# Editing a nanobody against a PhnB-like protein

The starting design is a 113-residue nanobody (VHH), modelled against several strands and neighbouring loops of its target, a PhnB-like domain-containing protein from Bacteroidales.

Target sequence: MKLKVHLVYPGTCEEAFNLYKEALNGEIVFTFRKKEDKTFQSAETDKEKISHMVLNTQHFELAGEDANSGEIVKNGNNNKLVLSFYNPDDLHRVFNLLSKDGTIVSPLEKTFFTEAIGEIIDKYGIYWIIMMSDDNYSA

Starting nanobody: DVQLQASGGGSVQAGGSLRLSCVASQNVSSFEFMGWYRQVPGSQRERVALIYHNAIAYAGSVEGRFTISRDNAKNSIYLQMNNLKPEDSAVYYCRAYDFRDYWGQGTQVTVSS

Predicted starting complex, target first:
């Protein structure tokens, strides 16, 4: 049994994944465009959009796709991706990259269980929690 | 650990055919995707053909001439290459991905005019 994160975008999947590639030091290992997907007839304006894309990092993968034209993508607040860091310089770099042109829901601050935690919604509507990892407070 | 062993390369005249084979050390249907890539010296590897679940896709330059297939009983994928052209000359690599990225060692295809 495997769990995967699969993110849906309104046509911005490739742009979002290029941001994540830079921020997370990842590699886009797979790109499958709607024009290549013979299981659906895609509209002409959708042909270069993403049917499936995979970003791999040393630690995890993200998958994504673009919704078809006319489909509405609604961003929720009940799913959050959590990134934990051992290096504070990496934490600050990733927080700044992912928050650019997005919304800082909670700025980075120290709490009783971590040296830094913050919450953002990125430019593409994905909700992130960014925090320092501290083994002294692990469950 | 997954191992991929590619074979079937060689030299052929333009218009000829070759069949590449890639044998995996585990069930080939267990990968998220598998495919064939090729590389000429000084260039990036390019995708030639892939299998992603039940979907099959080809590079435009090989569509109609190349056929990718999968044989689960033999833990293998194949690339049937027909009507070969000099521009098809490259090292061909098989690839499998399931969170980890696995590459075969490559097999040389040389097409003389």
């Amino acid at each position: 049994m495997k769990l995967k994160v699969h993110l849906v975008y309104p046509g911005t999947c490739e742009e979002a994944f290029n941001l994540y590639k830079e921020a997370l030091n990842g590699e886009i290992v797979f790109t499958f465009r709607k024009k290549e997907d013979k299981t659906f007839q895609s509209a002409e304006t959708d042909k270069e959009k993403i049917s499936h894309m995979v970003l791999n990092t040393q630690h995890f993968e993200l998958a994504g796709e673009d919704a078809n034209s006319g489909e509405i993508v609604k961003n929720g607040n009940n799913n959050k991706l959590v990134l934990s860091f051992y290096n504070p310089d990496d934490l600050h770099r990733v927080f700044n990259l992912l928050s650019k042109d997005g919304t800082i829901v909670s700025p980075l601050e120290k709490t009783f269980f971590t040296e830094a935690i913050g919450e953002i919604i990125d430019k593409y509507g994905i909700y992130w929690i960014i925090m320092m990892s501290d083994d002294n407070y692990s469950a | 650990d997954v191992q991929l062993q590619a074979s079937g390369g060689g030299s052929v005249q333009a218009g000829g055919s070759l069949r590449l084979s890639c044998v995996a050390s585990q069930n080939v249907s267990s990968f998220e995707f598998m495919g064939w890539y090729r590389q000429v010296p000084g260039s990036q590897r390019e995708r030639v053909a892939l299998i992603y679940h039940n979907a099959i896709a080809y590079a435009g330059s090989v569509e109609g001439r190349f056929t990718i297939s999968r044989d689960n009983a033999k833990n293998s994928i194949y690339l049937q290459m027909n009507n070969l052209k000099p521009e098809d000359s490259a090292v061909y690599y098989c690839r499998a991905y399931d969170f980890r990225d696995y590459w075969g060692q490559g097999t040389q295809v040389t097409v003389s005019s």

Every structure, and every judgement of whether an edit helps, harms or preserves binding, is computed rather than measured. Numbering is sequential along each chain, with no antibody scheme applied.

The binder's Phe33, Leu50 and Tyr52 gather around target Phe30, while its Ala55 and Ala57 meet target Phe32. In CDR3, Tyr97 lies against target Val29 and Val54, and Phe99 against target Phe60. Binder Glu32, Arg47 and Asp98 form salt bridges with target Lys4, Glu36 and Lys2, respectively.

Each variant is built from, and compared with, the best design so far, called the parent. All edits are in the binder.

## E32R, Y52W, D98V and F99L

Together, E32R, Y52W, D98V and F99L give a predicted worse binder. No reliable pose emerges, so only the parent's contacts offer clues. The edits remove the acids paired with target Lys4 and Lys2 and change the side chains against target Phe30 and Phe60. Any of these could contribute, and none is kept.

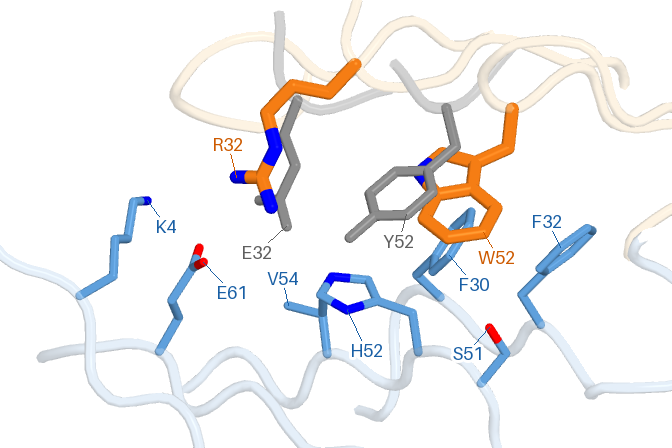
Y52W and E32R near target Lys4, Phe30 and His52, with old side chains gray, new ones orange and target residues blue. These views use one predicted model apiece and draw its polar contacts as dashes; a bond that most other predictions lack is treated as absent in the text.

## E32D and Y97F

Once E32D and Y97F are introduced, the predicted interaction weakens, and the binder cannot be placed with confidence. E32D shortens the CDR1 acid that reaches target Lys4 and His52. Y97F removes the hydroxyl from a residue hydrogen-bonded to target Asn56 and Glu61. Lost polar contacts are a plausible cause, at either site. The parent stays.

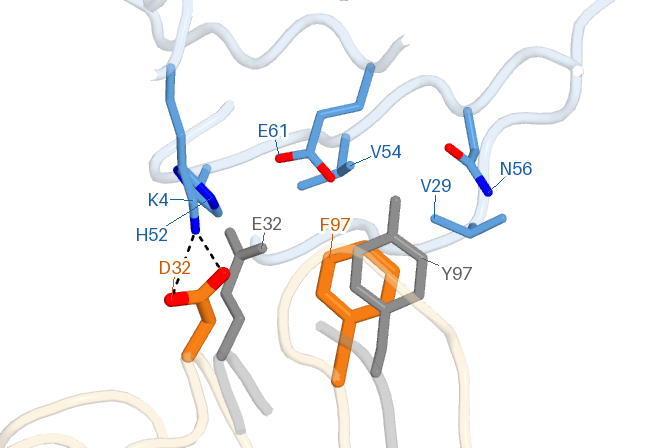
Y97F and E32D, with target Lys4, His52, Asn56 and Glu61.

## E32N and F99S

With E32N and F99S, the complex is expected to be less stable. Its geometry is uncertain, but neutral asparagine cannot form a salt bridge with target Lys4, and serine offers target Phe60 little of the surface a ring provides. Either loss may matter, and both edits are dropped.

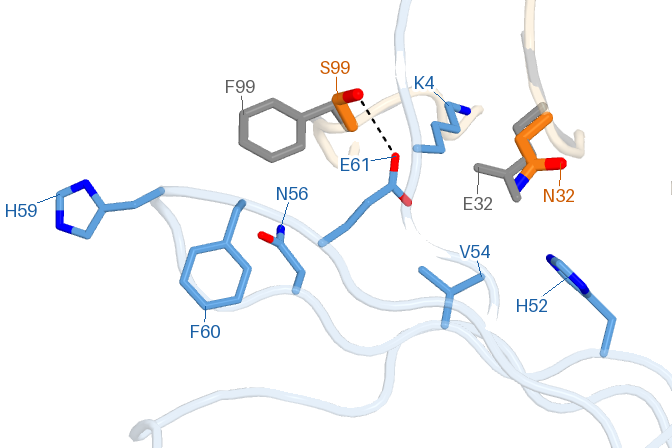
F99S and E32N, with target Lys4, Phe60 and Glu61.

## F99W

As for F99W, predicted binding is essentially unaffected. Tryptophan keeps the backbone hydrogen bond to target Asn56 and the packing against target Phe60 and Glu61, and extends to target His59. Binder Leu50 also reaches target Phe32. The added contacts bring no clear benefit, so the parent stands.

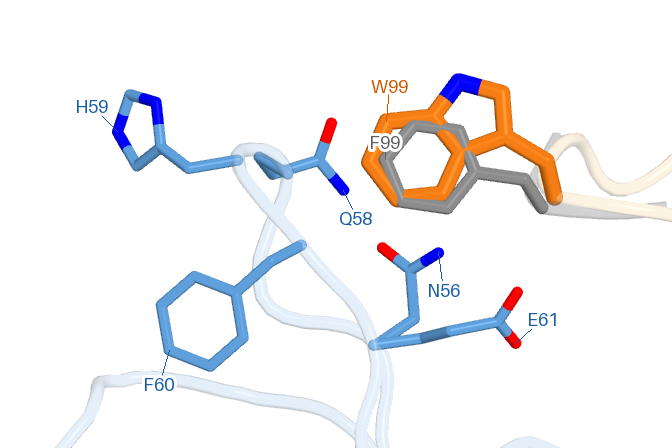
F99W beside target Asn56, His59, Phe60 and Glu61.

## D98Q

The modelled complex bearing D98Q is about as tight as the parent's. A salt bridge to target Lys2 becomes a glancing contact. Binder Phe99 trades target Phe60 for that lysine, and binder Leu50 gains target Phe32. The bridge seems dispensable, or these shifts offset its loss. The edit is not kept.

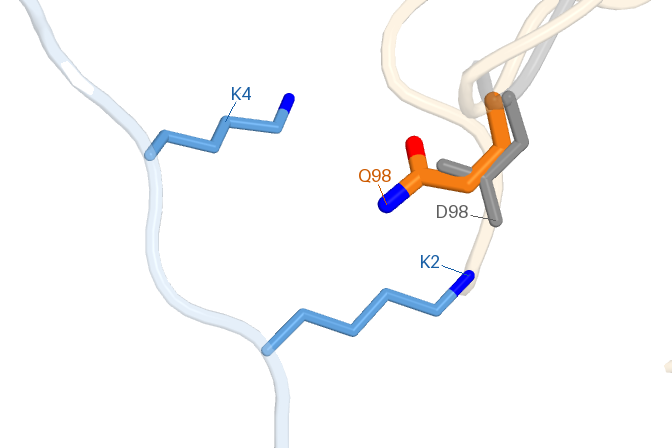
D98Q near target Lys2 and Lys4.

## F99Y

F99Y is predicted to be a neutral change. Tyrosine preserves the phenylalanine's contacts and adds a hydrogen bond to the backbone of target His59, while binder Leu50 again meets target Phe32. The new bond may only repay the cost of taking the hydroxyl out of water. The parent is retained.

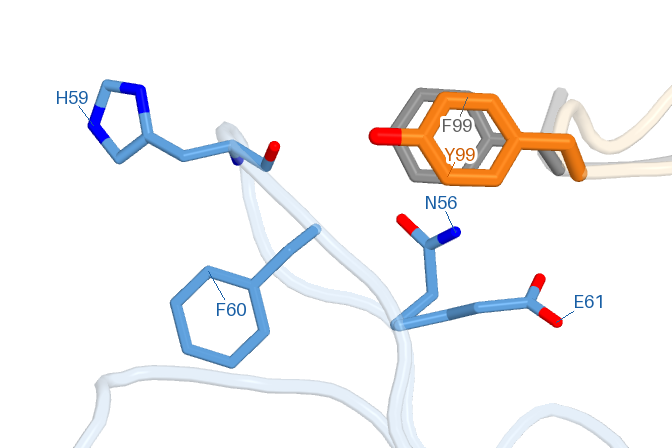
F99Y alongside target His59, Phe60 and Glu61.

## Y52D and F99Q

Once Y52D and F99Q are in place, the computed interaction weakens sharply, leaving no dependable pose. The parent has one ring against target Phe30 and His52 and another against target Phe60. Polar replacements probably cover these surfaces poorly, though their effects cannot be separated. Neither goes forward.

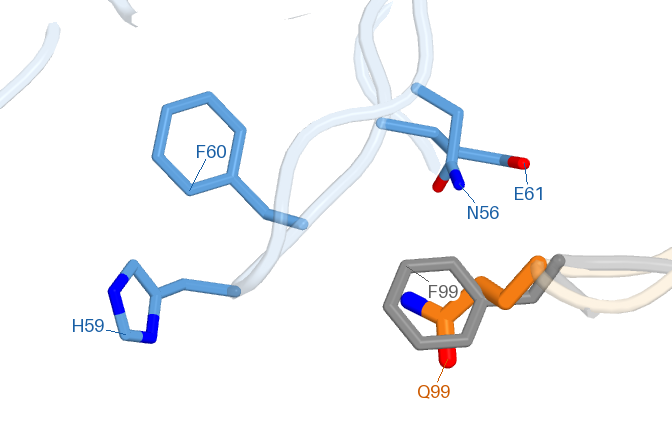
F99Q with target Asn56, His59, Phe60 and Glu61.

## I56S

If the binder acquires I56S, the complex is expected to be about as stable as before. This CDR2 position only grazes target Glu36 with either side chain, so there is apparently little to lose. The parent is unchanged.

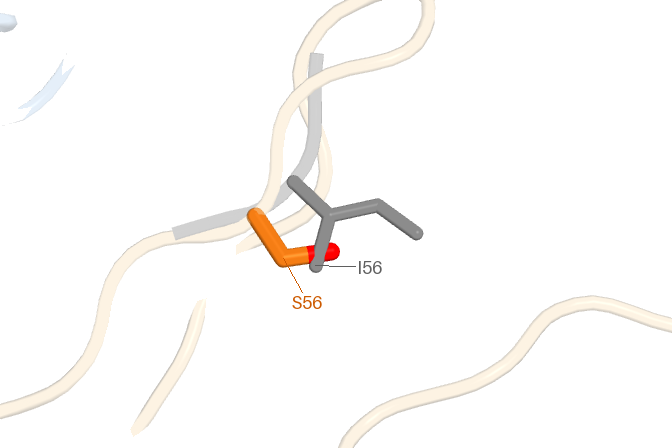
I56S, with no target residue close enough to be drawn.

## Y52F

With Y52F, predicted binding improves. This CDR2 ring gives up its hydrogen bond to target His52, still rests against that residue and target Phe30, and now reaches target Phe32. A purely nonpolar ring seems to suit this aromatic patch. Binder Leu50 also gains target Phe32, but it does so in neutral variants too, making that an unlikely explanation by itself. This variant becomes the parent.

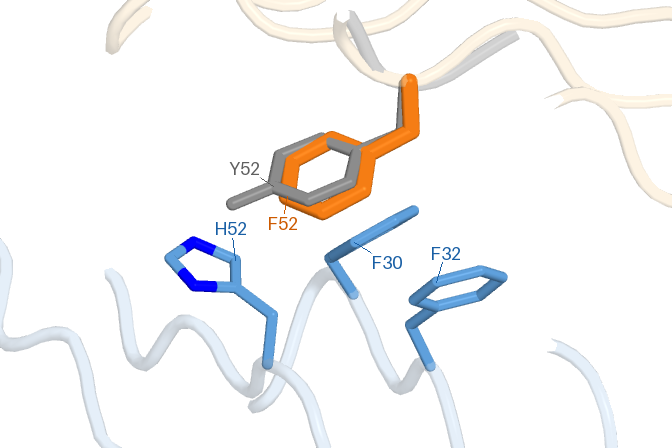
Y52F among target Phe30, Phe32 and His52.

## N54K

The complex bearing N54K is predicted to hold about as well as the parent's. Neither asparagine nor lysine makes a lasting contact with the target from this CDR2 position, which fits the outcome. The edit is set aside.

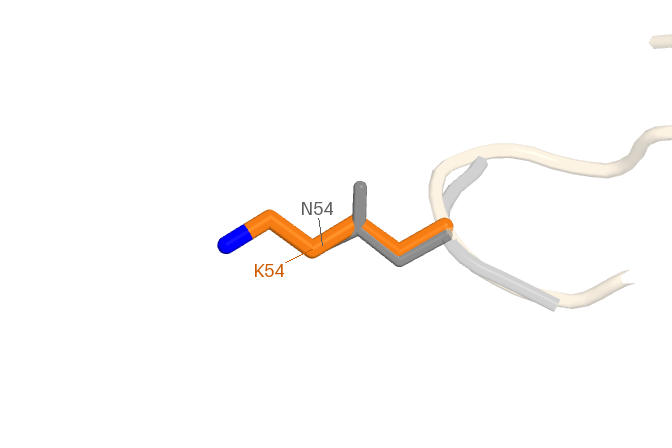
N54K, with no target residue near enough to show.

## Y97T and F99W

Y97T with F99W gives a far worse predicted binder, with no trustworthy pose. F99W alone is neutral in the starting design, so suspicion falls on Y97T or the combination. Threonine is probably too short to cover target Val29 and Val54 while reaching target Asn56 and Glu61. The parent stays.

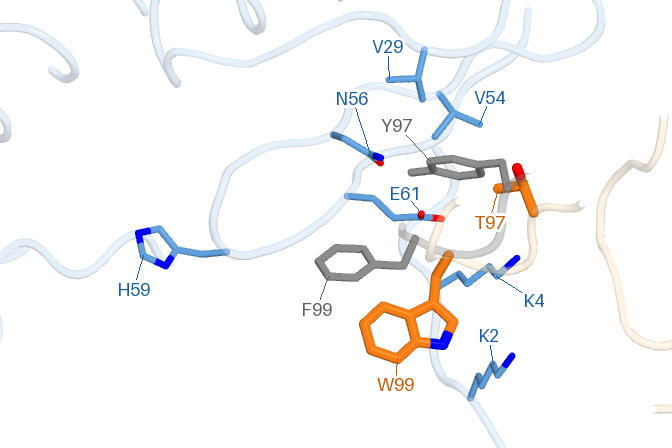
F99W and Y97T, with target Val29, Val54, Asn56 and Glu61.

## H53R and N54K

Once H53R and N54K are introduced, the modelled interaction strengthens. Neither position has a steady contact in the parent, and now binder Arg53 merely brushes target His52, as binder Lys54 does target Thr39. Since N54K alone is neutral in the same parent, H53R appears to matter, alone or with the lysine. These faint contacts do not explain why. Both edits are carried forward.

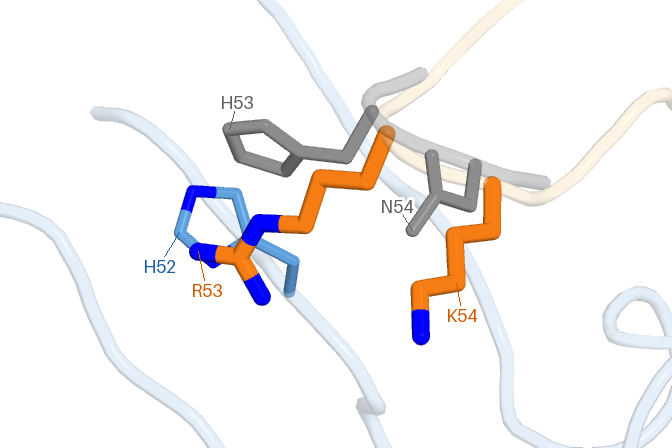
N54K and H53R, with target His52.

## Y97S

With Y97S, the complex is expected to be less stable. Serine loses the packing against target Val29 and Val54 and the hydrogen bonds to target Asn56 and Glu61. Binder Phe99 also lets go of target Asn56 and Phe60, and new contacts with target Lys4 and His52 evidently fail to compensate. The tyrosine seems both to grip the target and to position its CDR3 neighbours, and it is retained.

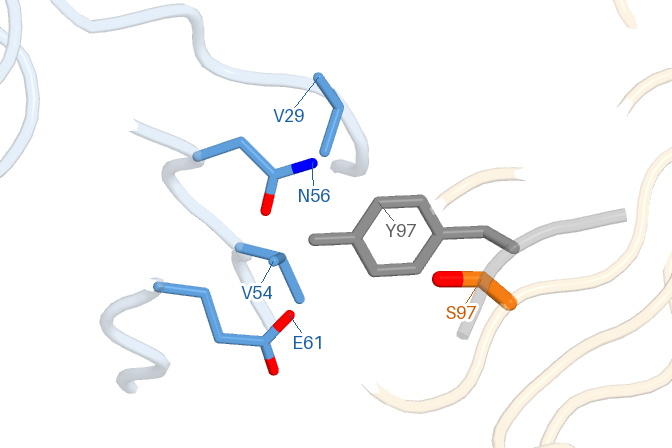
Y97S facing target Val29, Val54, Asn56 and Glu61.

## E32D, A55V, I56N and R100N

For E32D, A55V, I56N and R100N together, predicted binding improves. Binder Asp32 keeps the salt bridge to target Lys4 and stays near the like-charged target Glu61, but loses the hydrogen bond to target His52. Binder Val55 keeps contact with target Phe32 and adds target Asp37. Binder positions 56 and 100 make no steady contact before or after.

Elsewhere, binder Phe99 settles against target Asn56, while binder Asp98 loses salt bridges to target Lys2 and Lys4. Better packing may outweigh the polar losses, but no single edit can be credited. All four enter the parent. The tolerance of E32D here also hints that Y97F is the costlier half of their earlier pairing.

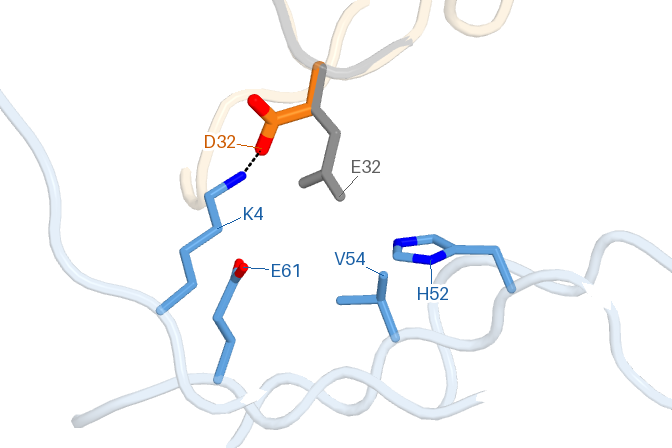
E32D near target Lys4, His52 and Glu61.

## F52Y and D101I

The complex bearing F52Y and D101I is predicted to be much looser than the parent's. Binder Tyr52 touches the same aromatic residues as the phenylalanine, and binder Ile101 presses on target Val29, which the aspartate only skims. Binder Arg95 gains a salt bridge to target Glu27, and packing against target Asn56 passes from binder Phe99 to Tyr97. Undoing the favourable Y52F plausibly contributes, but the contacts do not explain so large a loss. Both edits are dropped.

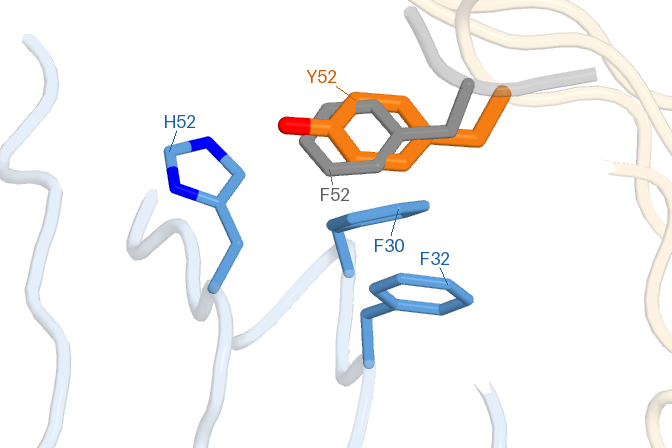
F52Y among target Phe30, Phe32 and His52.

## S30D, K54S, R95L and F99Y

S30D, K54S, R95L and F99Y yield a far worse predicted binder. R95L removes a hydrogen bond to the backbone of target Val29, while K54S leaves only the same faint touch on target Thr39. Binder Asp30 gains a backbone hydrogen bond to target Lys2. Binder Tyr99 bonds to the backbone of target His59 and Phe60 but stops packing against target Asn56 and His59.

Added contacts from binder Val55, Ala57 and Asp98 do not rescue the variant. R95L is a reasonable suspect, since a leucine side chain cannot donate a hydrogen bond, but no variant isolates it. The parent stands.

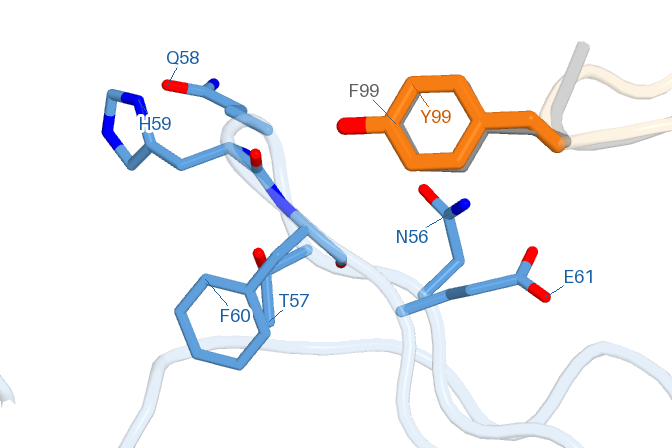
F99Y beside target Asn56, His59, Phe60 and Glu61.

## The resulting design and what the target wants

The best design carries E32D, Y52F, H53R, N54K, A55V, I56N and R100N. It is predicted to bind far better than the start, with moderate confidence in the modelled interface.

Final nanobody: DVQLQASGGGSVQAGGSLRLSCVASQNVSSFDFMGWYRQVPGSQRERVALIFRKVNAYAGSVEGRFTISRDNAKNSIYLQMNNLKPEDSAVYYCRAYDFNDYWGQGTQVTVSS

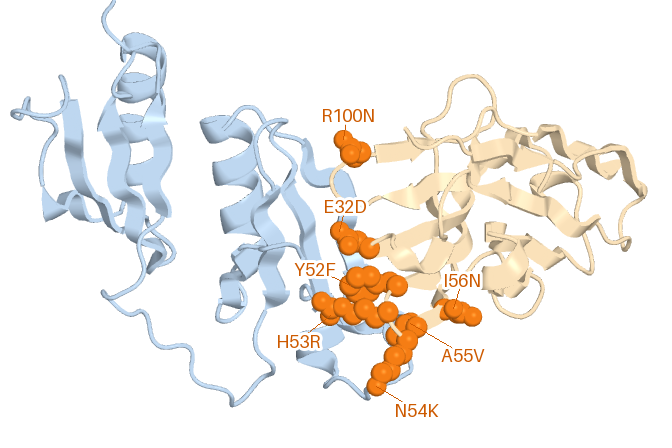
The whole final complex, with the target pale blue, the binder pale orange and side chains that differ from the start as orange spheres.

The predictions favour nonpolar cover for target Phe30 and Phe32, supplied by binder Phe33, Leu50, Phe52 and Val55, with phenylalanine preferred to tyrosine at 52. In CDR3, they favour Tyr97, which combines packing with hydrogen bonding, and an aromatic residue at 99, where phenylalanine, tyrosine and tryptophan fare alike in the starting design.

Around this core, the favoured binder keeps an acid at 32 for target Lys4, Arg47 for target Thr31 and Glu36, Glu63 for target Lys38, and Arg95 for the backbone of target Val29, though none is tested alone. Binder Arg53 and Lys54 help when introduced together, while the salt bridges of binder Asp98 appear expendable.

The predictions argue against shrinking binder Tyr97. More tentatively, because these edits come in combinations, they discourage removing the binder's acid at 32, its rings at 52 and 99, Arg95 or Asp101. Extra contacts alone are a poor reason to keep an edit, since several variants gain them with no improvement in predicted binding.